User: The target is a DUF3455 domain-containing protein.

Target sequence: MAMETVGIGQITYECRAKKDMAAEHEWVFVGPDAKLQTRSGTVIGKYWGPPATWENNDGSKITATQLAVAPAGAGNIPLQLVKANPATGMGAMQGVTFIQRVSTKGGVAPSMACGAANLGSKQIVQYQADYIFWKAA

Starting minibinder: QKIDELVKKLIEKADELSEEEIKNIKKEAKSLFKKLSAKEKFNFLVSIARRYAERGKAGEVIEMLLENN

Here is the predicted structure of the unmutated complex.
Amino acid sequence: MAMETVGIGQITYECRAKKDMAAEHEWVFVGPDAKLQTRSGTVIGKYWGPPATWENNDGSKITATQLAVAPAGAGNIPLQLVKANPATGMGAMQGVTFIQRVSTKGGVAPSMACGAANLGSKQIVQYQADYIFWKAA
Amino acid sequence: QKIDELVKKLIEKADELSEEEIKNIKKEAKSLFKKLSAKEKFNFLVSIARRYAERGKAGEVIEMLLENN
Repeated sequence: MAMETVGIGQITYECRAKKDMAAEHEWVFVGPDAKLQTRSGTVIGKYWGPPATWENNDGSKITATQLAVAPAGAGNIPLQLVKANPATGMGAMQGVTFIQRVSTKGGVAPSMACGAANLGSKQIVQYQADYIFWKAA
Repeated sequence: QKIDELVKKLIEKADELSEEEIKNIKKEAKSLFKKLSAKEKFNFLVSIARRYAERGKAGEVIEMLLENN
């Protein structure tokens, strides 16, 4: 069984020094802030973090562990498959086993430079993606 | 095609297999999976998740395929 949603919102990035190369810097993904809608546009929840959390309007929530990604074209965050951790709260997120992110648009790190002059600064970018929630039958 | 059959055995037929047979099937599936492109790997894992949405079985096989050994 699958529940199909559209996530529309924002991703926050932070300028940080690279691991093991402190003279080099990069924009690091911090977390999402998006509405989850049906394909008809009814808001049924949100996708927020950190940690990355899918939450239904009924209060049930799920986090996940990334299993795989694939390229989705320039300017778009990757396609993603995640394994669901056990849900918290009673509701629609209970029994979700996997979530896939597809049809991604935008959301990549900003093109502006990240360096010593702006270390620790945050940037917010817009994105959209489909989130498909899989349940055991 | 061969990797599909190996995964099917691990998920559907594990109780009919010895520990040695399971070990050998896992080893062969990992070898074939590593030869796939990044896109092919992604699509295959999604197909497993979709087809075998049972939490324990599909997740266990996906984790095995992604092990670094």

Model: All structures and outcomes here come from computation, not from experiment.

User: What does V46E do to the binder in the first trial?

Model: V46E is a poorer predicted binder than the start, which remains the current lead. V46, on the binder's third helix, rests against target L81. The variant cannot be placed reliably, so it is only an inference that a charge is unwelcome beside that leucine.

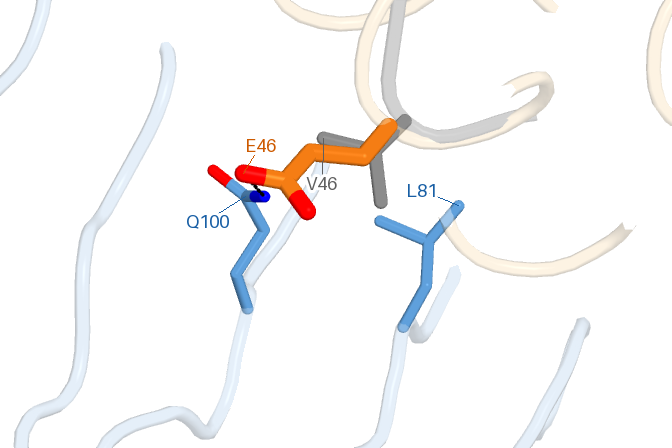
V46E, with the old side chain in gray, the new one in orange, and target L81 and Q100 in blue. Each close-up shows one of several predicted models, with close polar atoms joined by dashes; some don't hold up in repeat predictions, and the text doesn't count them.

User: What about E54D?

Model: This is a better predicted binder and becomes the current lead. E54, also on helix 3, only grazes target A136, whereas D54 settles against it. Aspartate keeps the charge with one less methylene, and the shorter reach may suit this target loop.

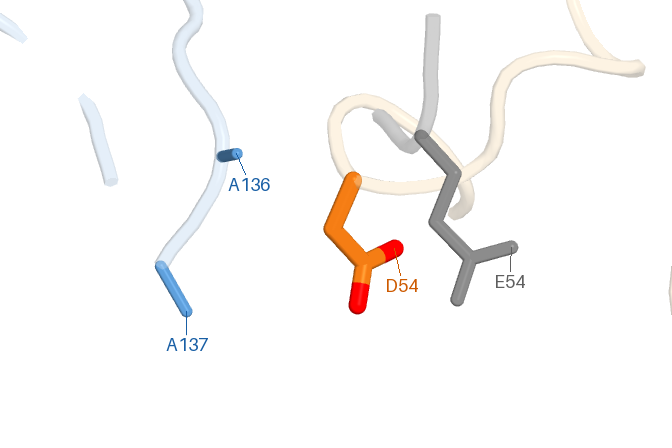
E54D beside target A136 and A137.

User: How does L45I fare?

Model: It gives a poorer predicted binder, so leucine stays. L45 on helix 3 just brushes target A68 and L81, and no dependable pose emerges with isoleucine. Such light contacts do not explain the loss, though isoleucine's branching near the backbone is generally less favorable in a helix.

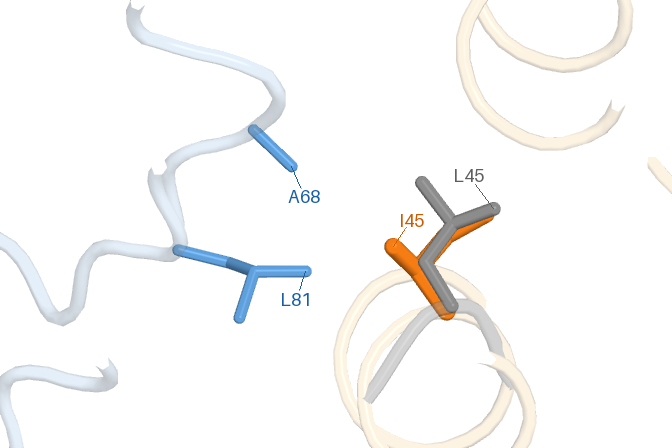
L45I with target A68 and L81.

User: And L66S, on helix 4?

Model: L66S is about as good a predicted binder as the current lead and is not carried forward. The binder's leucine lies against target L67, while serine hydrogen-bonds to that residue's backbone. The polar contact may roughly repay the lost nonpolar packing.

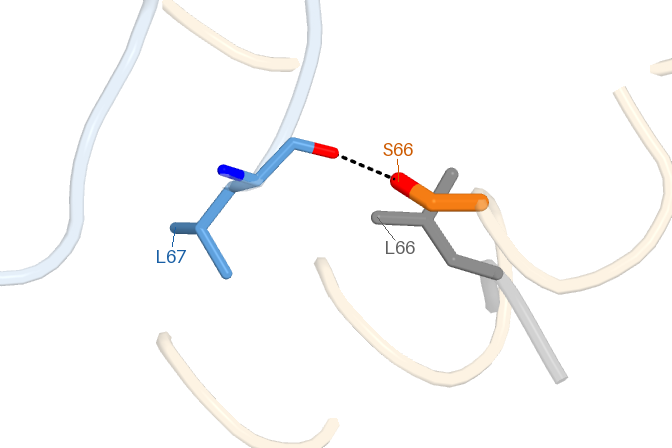
L66S next to target L67.

User: What happens with V46M and A58M together?

Model: The pair makes a poorer predicted binder and is dropped. In the current lead, V46 lightly touches target L81 and Q100, and A58 on helix 4 sits against target F98. The variant's placement is uncertain. Long methionines may crowd these sites, but this trial cannot separate their effects.

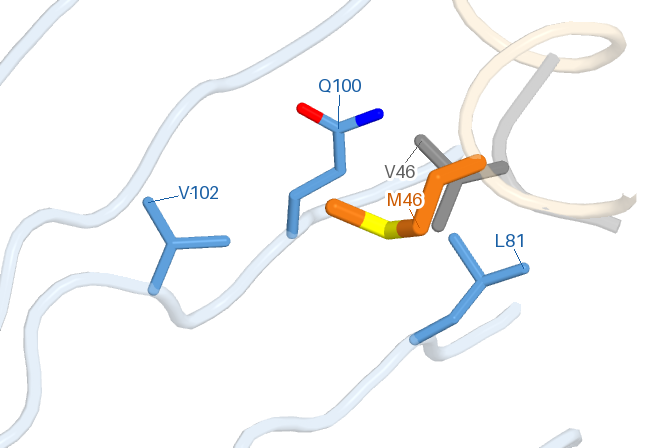
V46M among target L81, Q100 and V102.

User: What does reversing a charge with R50E do?

Model: The result is a comparable predicted binder, and the current lead keeps R50. Both arginine and glutamate lean on target W134 from helix 3. That suggests the contact depends more on the methylene stretch they share than on the charge at the tip.

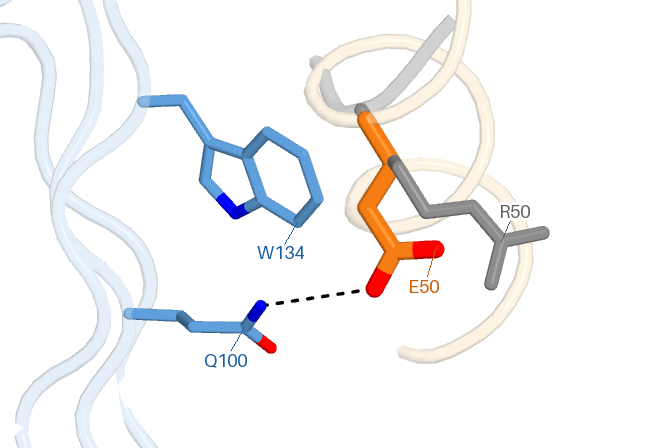
R50E near target Q100 and W134.

User: How about A53G?

Model: A53G is a much poorer predicted binder, so alanine stays. A53 on helix 3 makes a backbone hydrogen bond to target T97, and the glycine variant has no trustworthy pose. Glycine has the same backbone groups, so the cost may come from a looser helix or the missing methyl group.

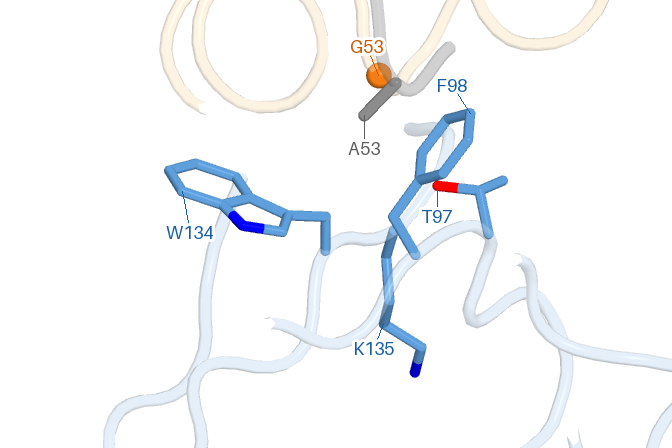
A53G with target T97, F98, W134 and K135.

User: What comes of combining F42M and D54W?

Model: A much poorer predicted binder results, and neither substitution is kept. F42 on helix 3 covers a patch of target strands formed by A68, V69, A70, L79 and Q80, while binder D54 meets target A136. The new contacts cannot be modelled with confidence. Losing the ring at 42, adding bulk at 54, or both could be responsible.

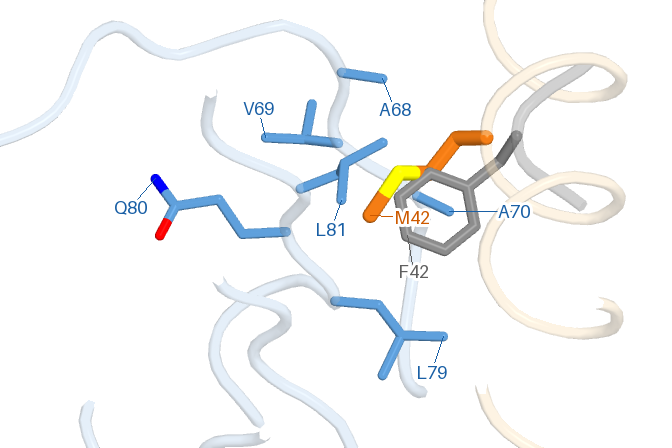
F42M with target A68, V69, A70, L79, Q80 and L81.

User: And V46F?

Model: It is a poorer predicted binder than the current lead, which stands. Valine makes only glancing contact with target L81 and Q100, yet the larger ring yields no reliable pose. Taken with the glutamate and methionine variants, this suggests a site suited to a compact nonpolar side chain.

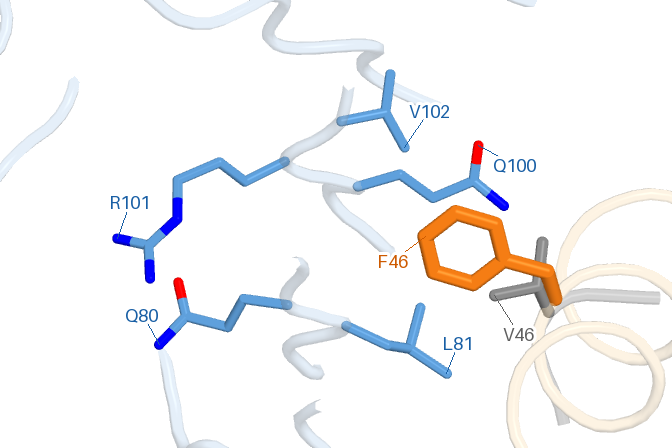
V46F amid target Q80, L81, Q100, R101 and V102.

User: What does F42L do on its own?

Model: F42L makes a poorer predicted binder and is set aside. Leucine still reaches target A68, A70 and L79 and adds L81, but gives up V69 and Q80. Binder V46 also moves into contact with target Q100. A flat aromatic ring probably covers these strands better than a smaller, branched side chain.

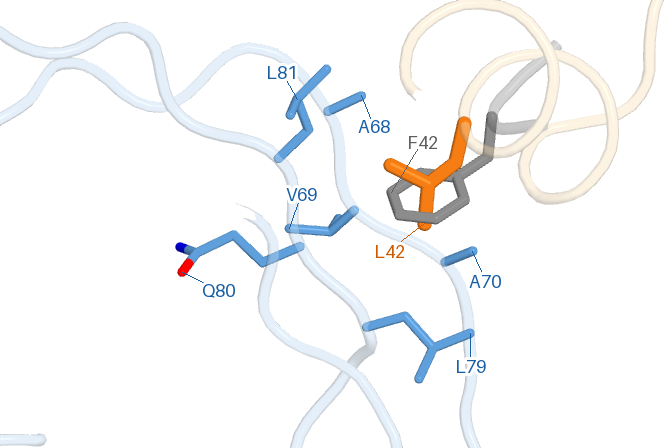
F42L alongside target A68, V69, A70, L79, Q80 and L81.

User: How does E63M compare?

Model: It is a poorer predicted binder, so glutamate remains. E63 on helix 4 forms a salt bridge with target K83. Methionine lies against target L67 instead, and binder F42 loses its contact with target A68. The new packing apparently does not make up for those losses.

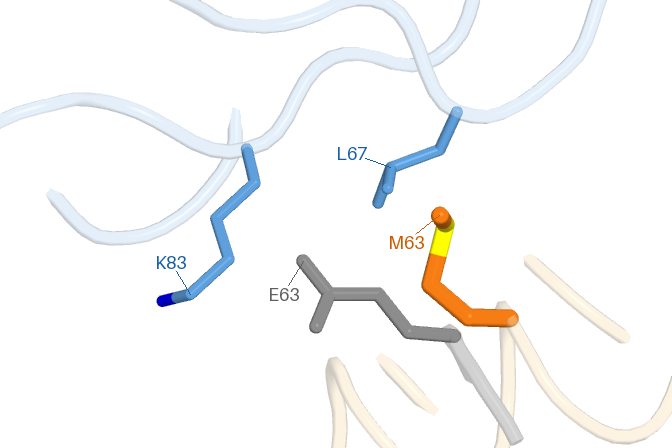
E63M with target L67 and K83.

User: What about N43Y?

Model: N43Y gives a better predicted binder and joins E54D in the current lead. N43 on helix 3 has no consistent partner on the target, but tyrosine reaches target L79. Binder F42 also gains target V102, and binder V46 closes up to target Q100. The larger aromatic side chain plausibly extends the nonpolar interface and helps seat its neighbors.

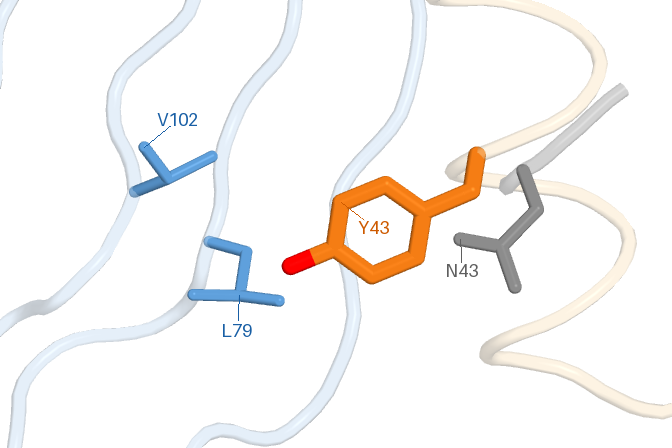
N43Y beside target L79 and V102.

User: What is the effect of V46N with A53W?

Model: Together they give a much poorer predicted binder and are discarded. In the current lead, V46 meets target Q100, while A53 nestles against target W134 and keeps its backbone hydrogen bond to target T97. How the variant would sit is unclear. Tryptophan may be too large, or asparagine too polar, but neither can be singled out.

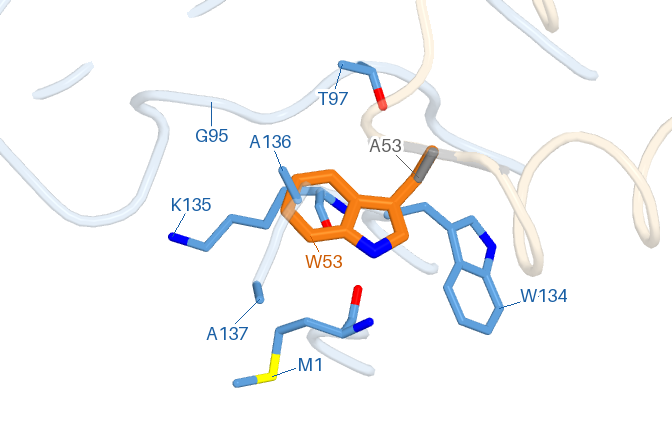
A53W, with the variant laid onto the earlier design's pose, near target T97, W134, K135, A136 and A137.

User: And A58I?

Model: This is a much poorer predicted binder, leaving the current lead unchanged. Isoleucine contacts target F98 as alanine does, but binder A53 loses its backbone hydrogen bond to target T97. Extra bulk at 58 may shift the neighboring helix, which would also fit the earlier pair containing A58M.

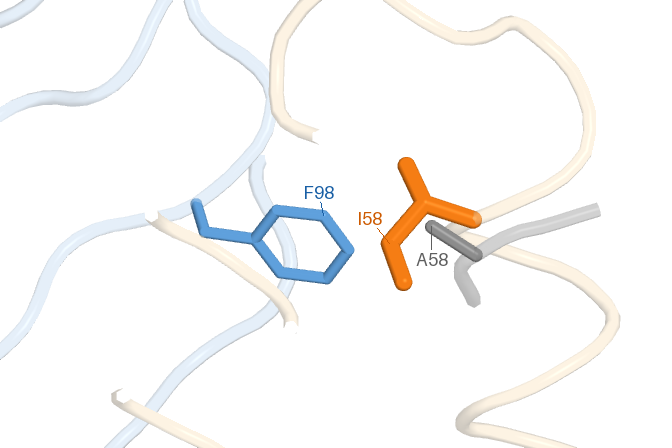
A58I next to target F98.

User: How do I62V and E63L fare together?

Model: They make a much poorer predicted binder, and neither is retained. On helix 4, I62 lies against target L67 and F98, while E63 only skims target L67 and K83 in the current lead. The variant lacks a convincing pose. Valine may be too short to span the two nonpolar residues, and leucine removes a negative charge near target K83, but their shares are unknown.

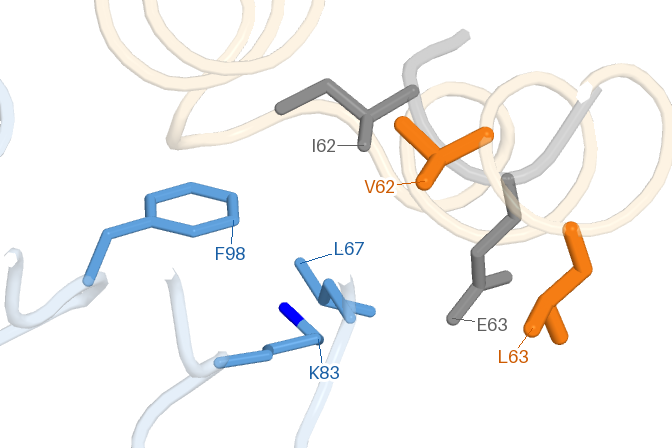
I62V and E63L with target L67, K83 and F98.

User: What happens with F42Y and A49L?

Model: The pair is a better predicted binder and becomes the current lead. Y42 keeps phenylalanine's contacts with target A68, V69, A70, L79, Q80 and L81, though not V102. Further along helix 3, A49 meets only target F98, whereas L49 also reaches L81 and W134. Binder K39 gains target P71, and binder L45 settles onto target L81.

In exchange, binder R50 and D54 lose their packing against target W134 and A136, respectively, and the hydrogen bond from binder A53 to target T97 disappears, so that bond seems dispensable here. Leucine may fill a nonpolar gap while tyrosine preserves the aromatic cover, but neither substitution can take the credit alone.

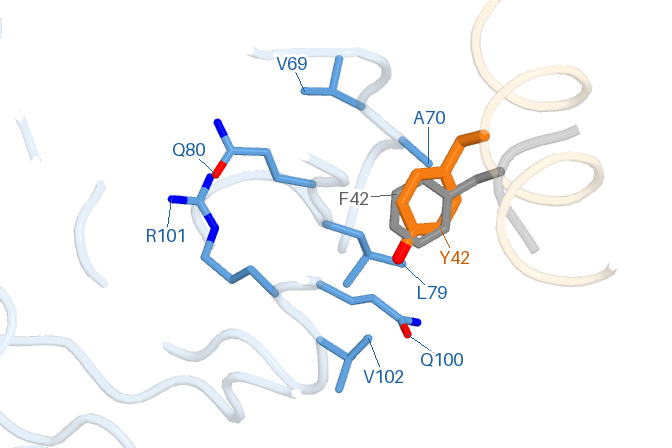
F42Y among target V69, A70, L79, Q80, Q100, R101 and V102.

User: Which design is best overall?

Model: The one carrying F42Y, N43Y, A49L and E54D. It is a much better predicted binder than the start, and its interface is modelled with confidence.

Final sequence: QKIDELVKKLIEKADELSEEEIKNIKKEAKSLFKKLSAKEKYYFLVSILRRYADRGKAGEVIEMLLENN

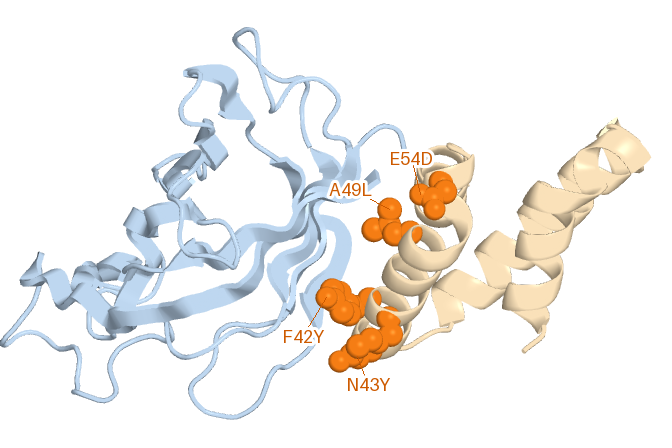
The whole final complex, with the target in pale blue, the binder in pale orange, and side chains that differ from the start as orange spheres.

User: What does this target want from a binder?

Model: The predictions favor broad nonpolar coverage of the target's strands, led by binder helix 3. That means an aromatic ring at 42, over target A68 to A70 and L79 to L81, and a tyrosine at 43, which rests on target A70 in the final model. Leucine at 49, tried only alongside Y42, bridges target L81, F98 and W134. Leucine is preferred to isoleucine at 45, and aspartate to glutamate at 54, although the aspartate's contact does not persist.

On helix 4, they favor keeping I62 against target F98 and an acidic side chain at 63 to pair with target K83. The backbone of binder G59 also hydrogen-bonds to that of target A137. Binder positions 50 and 66 appear more tolerant, accepting glutamate and serine, respectively, with little change.

Elsewhere the predictions favor compact side chains: V46 against target Q100, A53 against target W134 and A137, and A58, which ends up against target A137. They argue against charge or bulk at 46, glycine at 53, larger residues at 58 and possibly 53, a nonpolar replacement at 63, and giving up the aromatic ring at 42.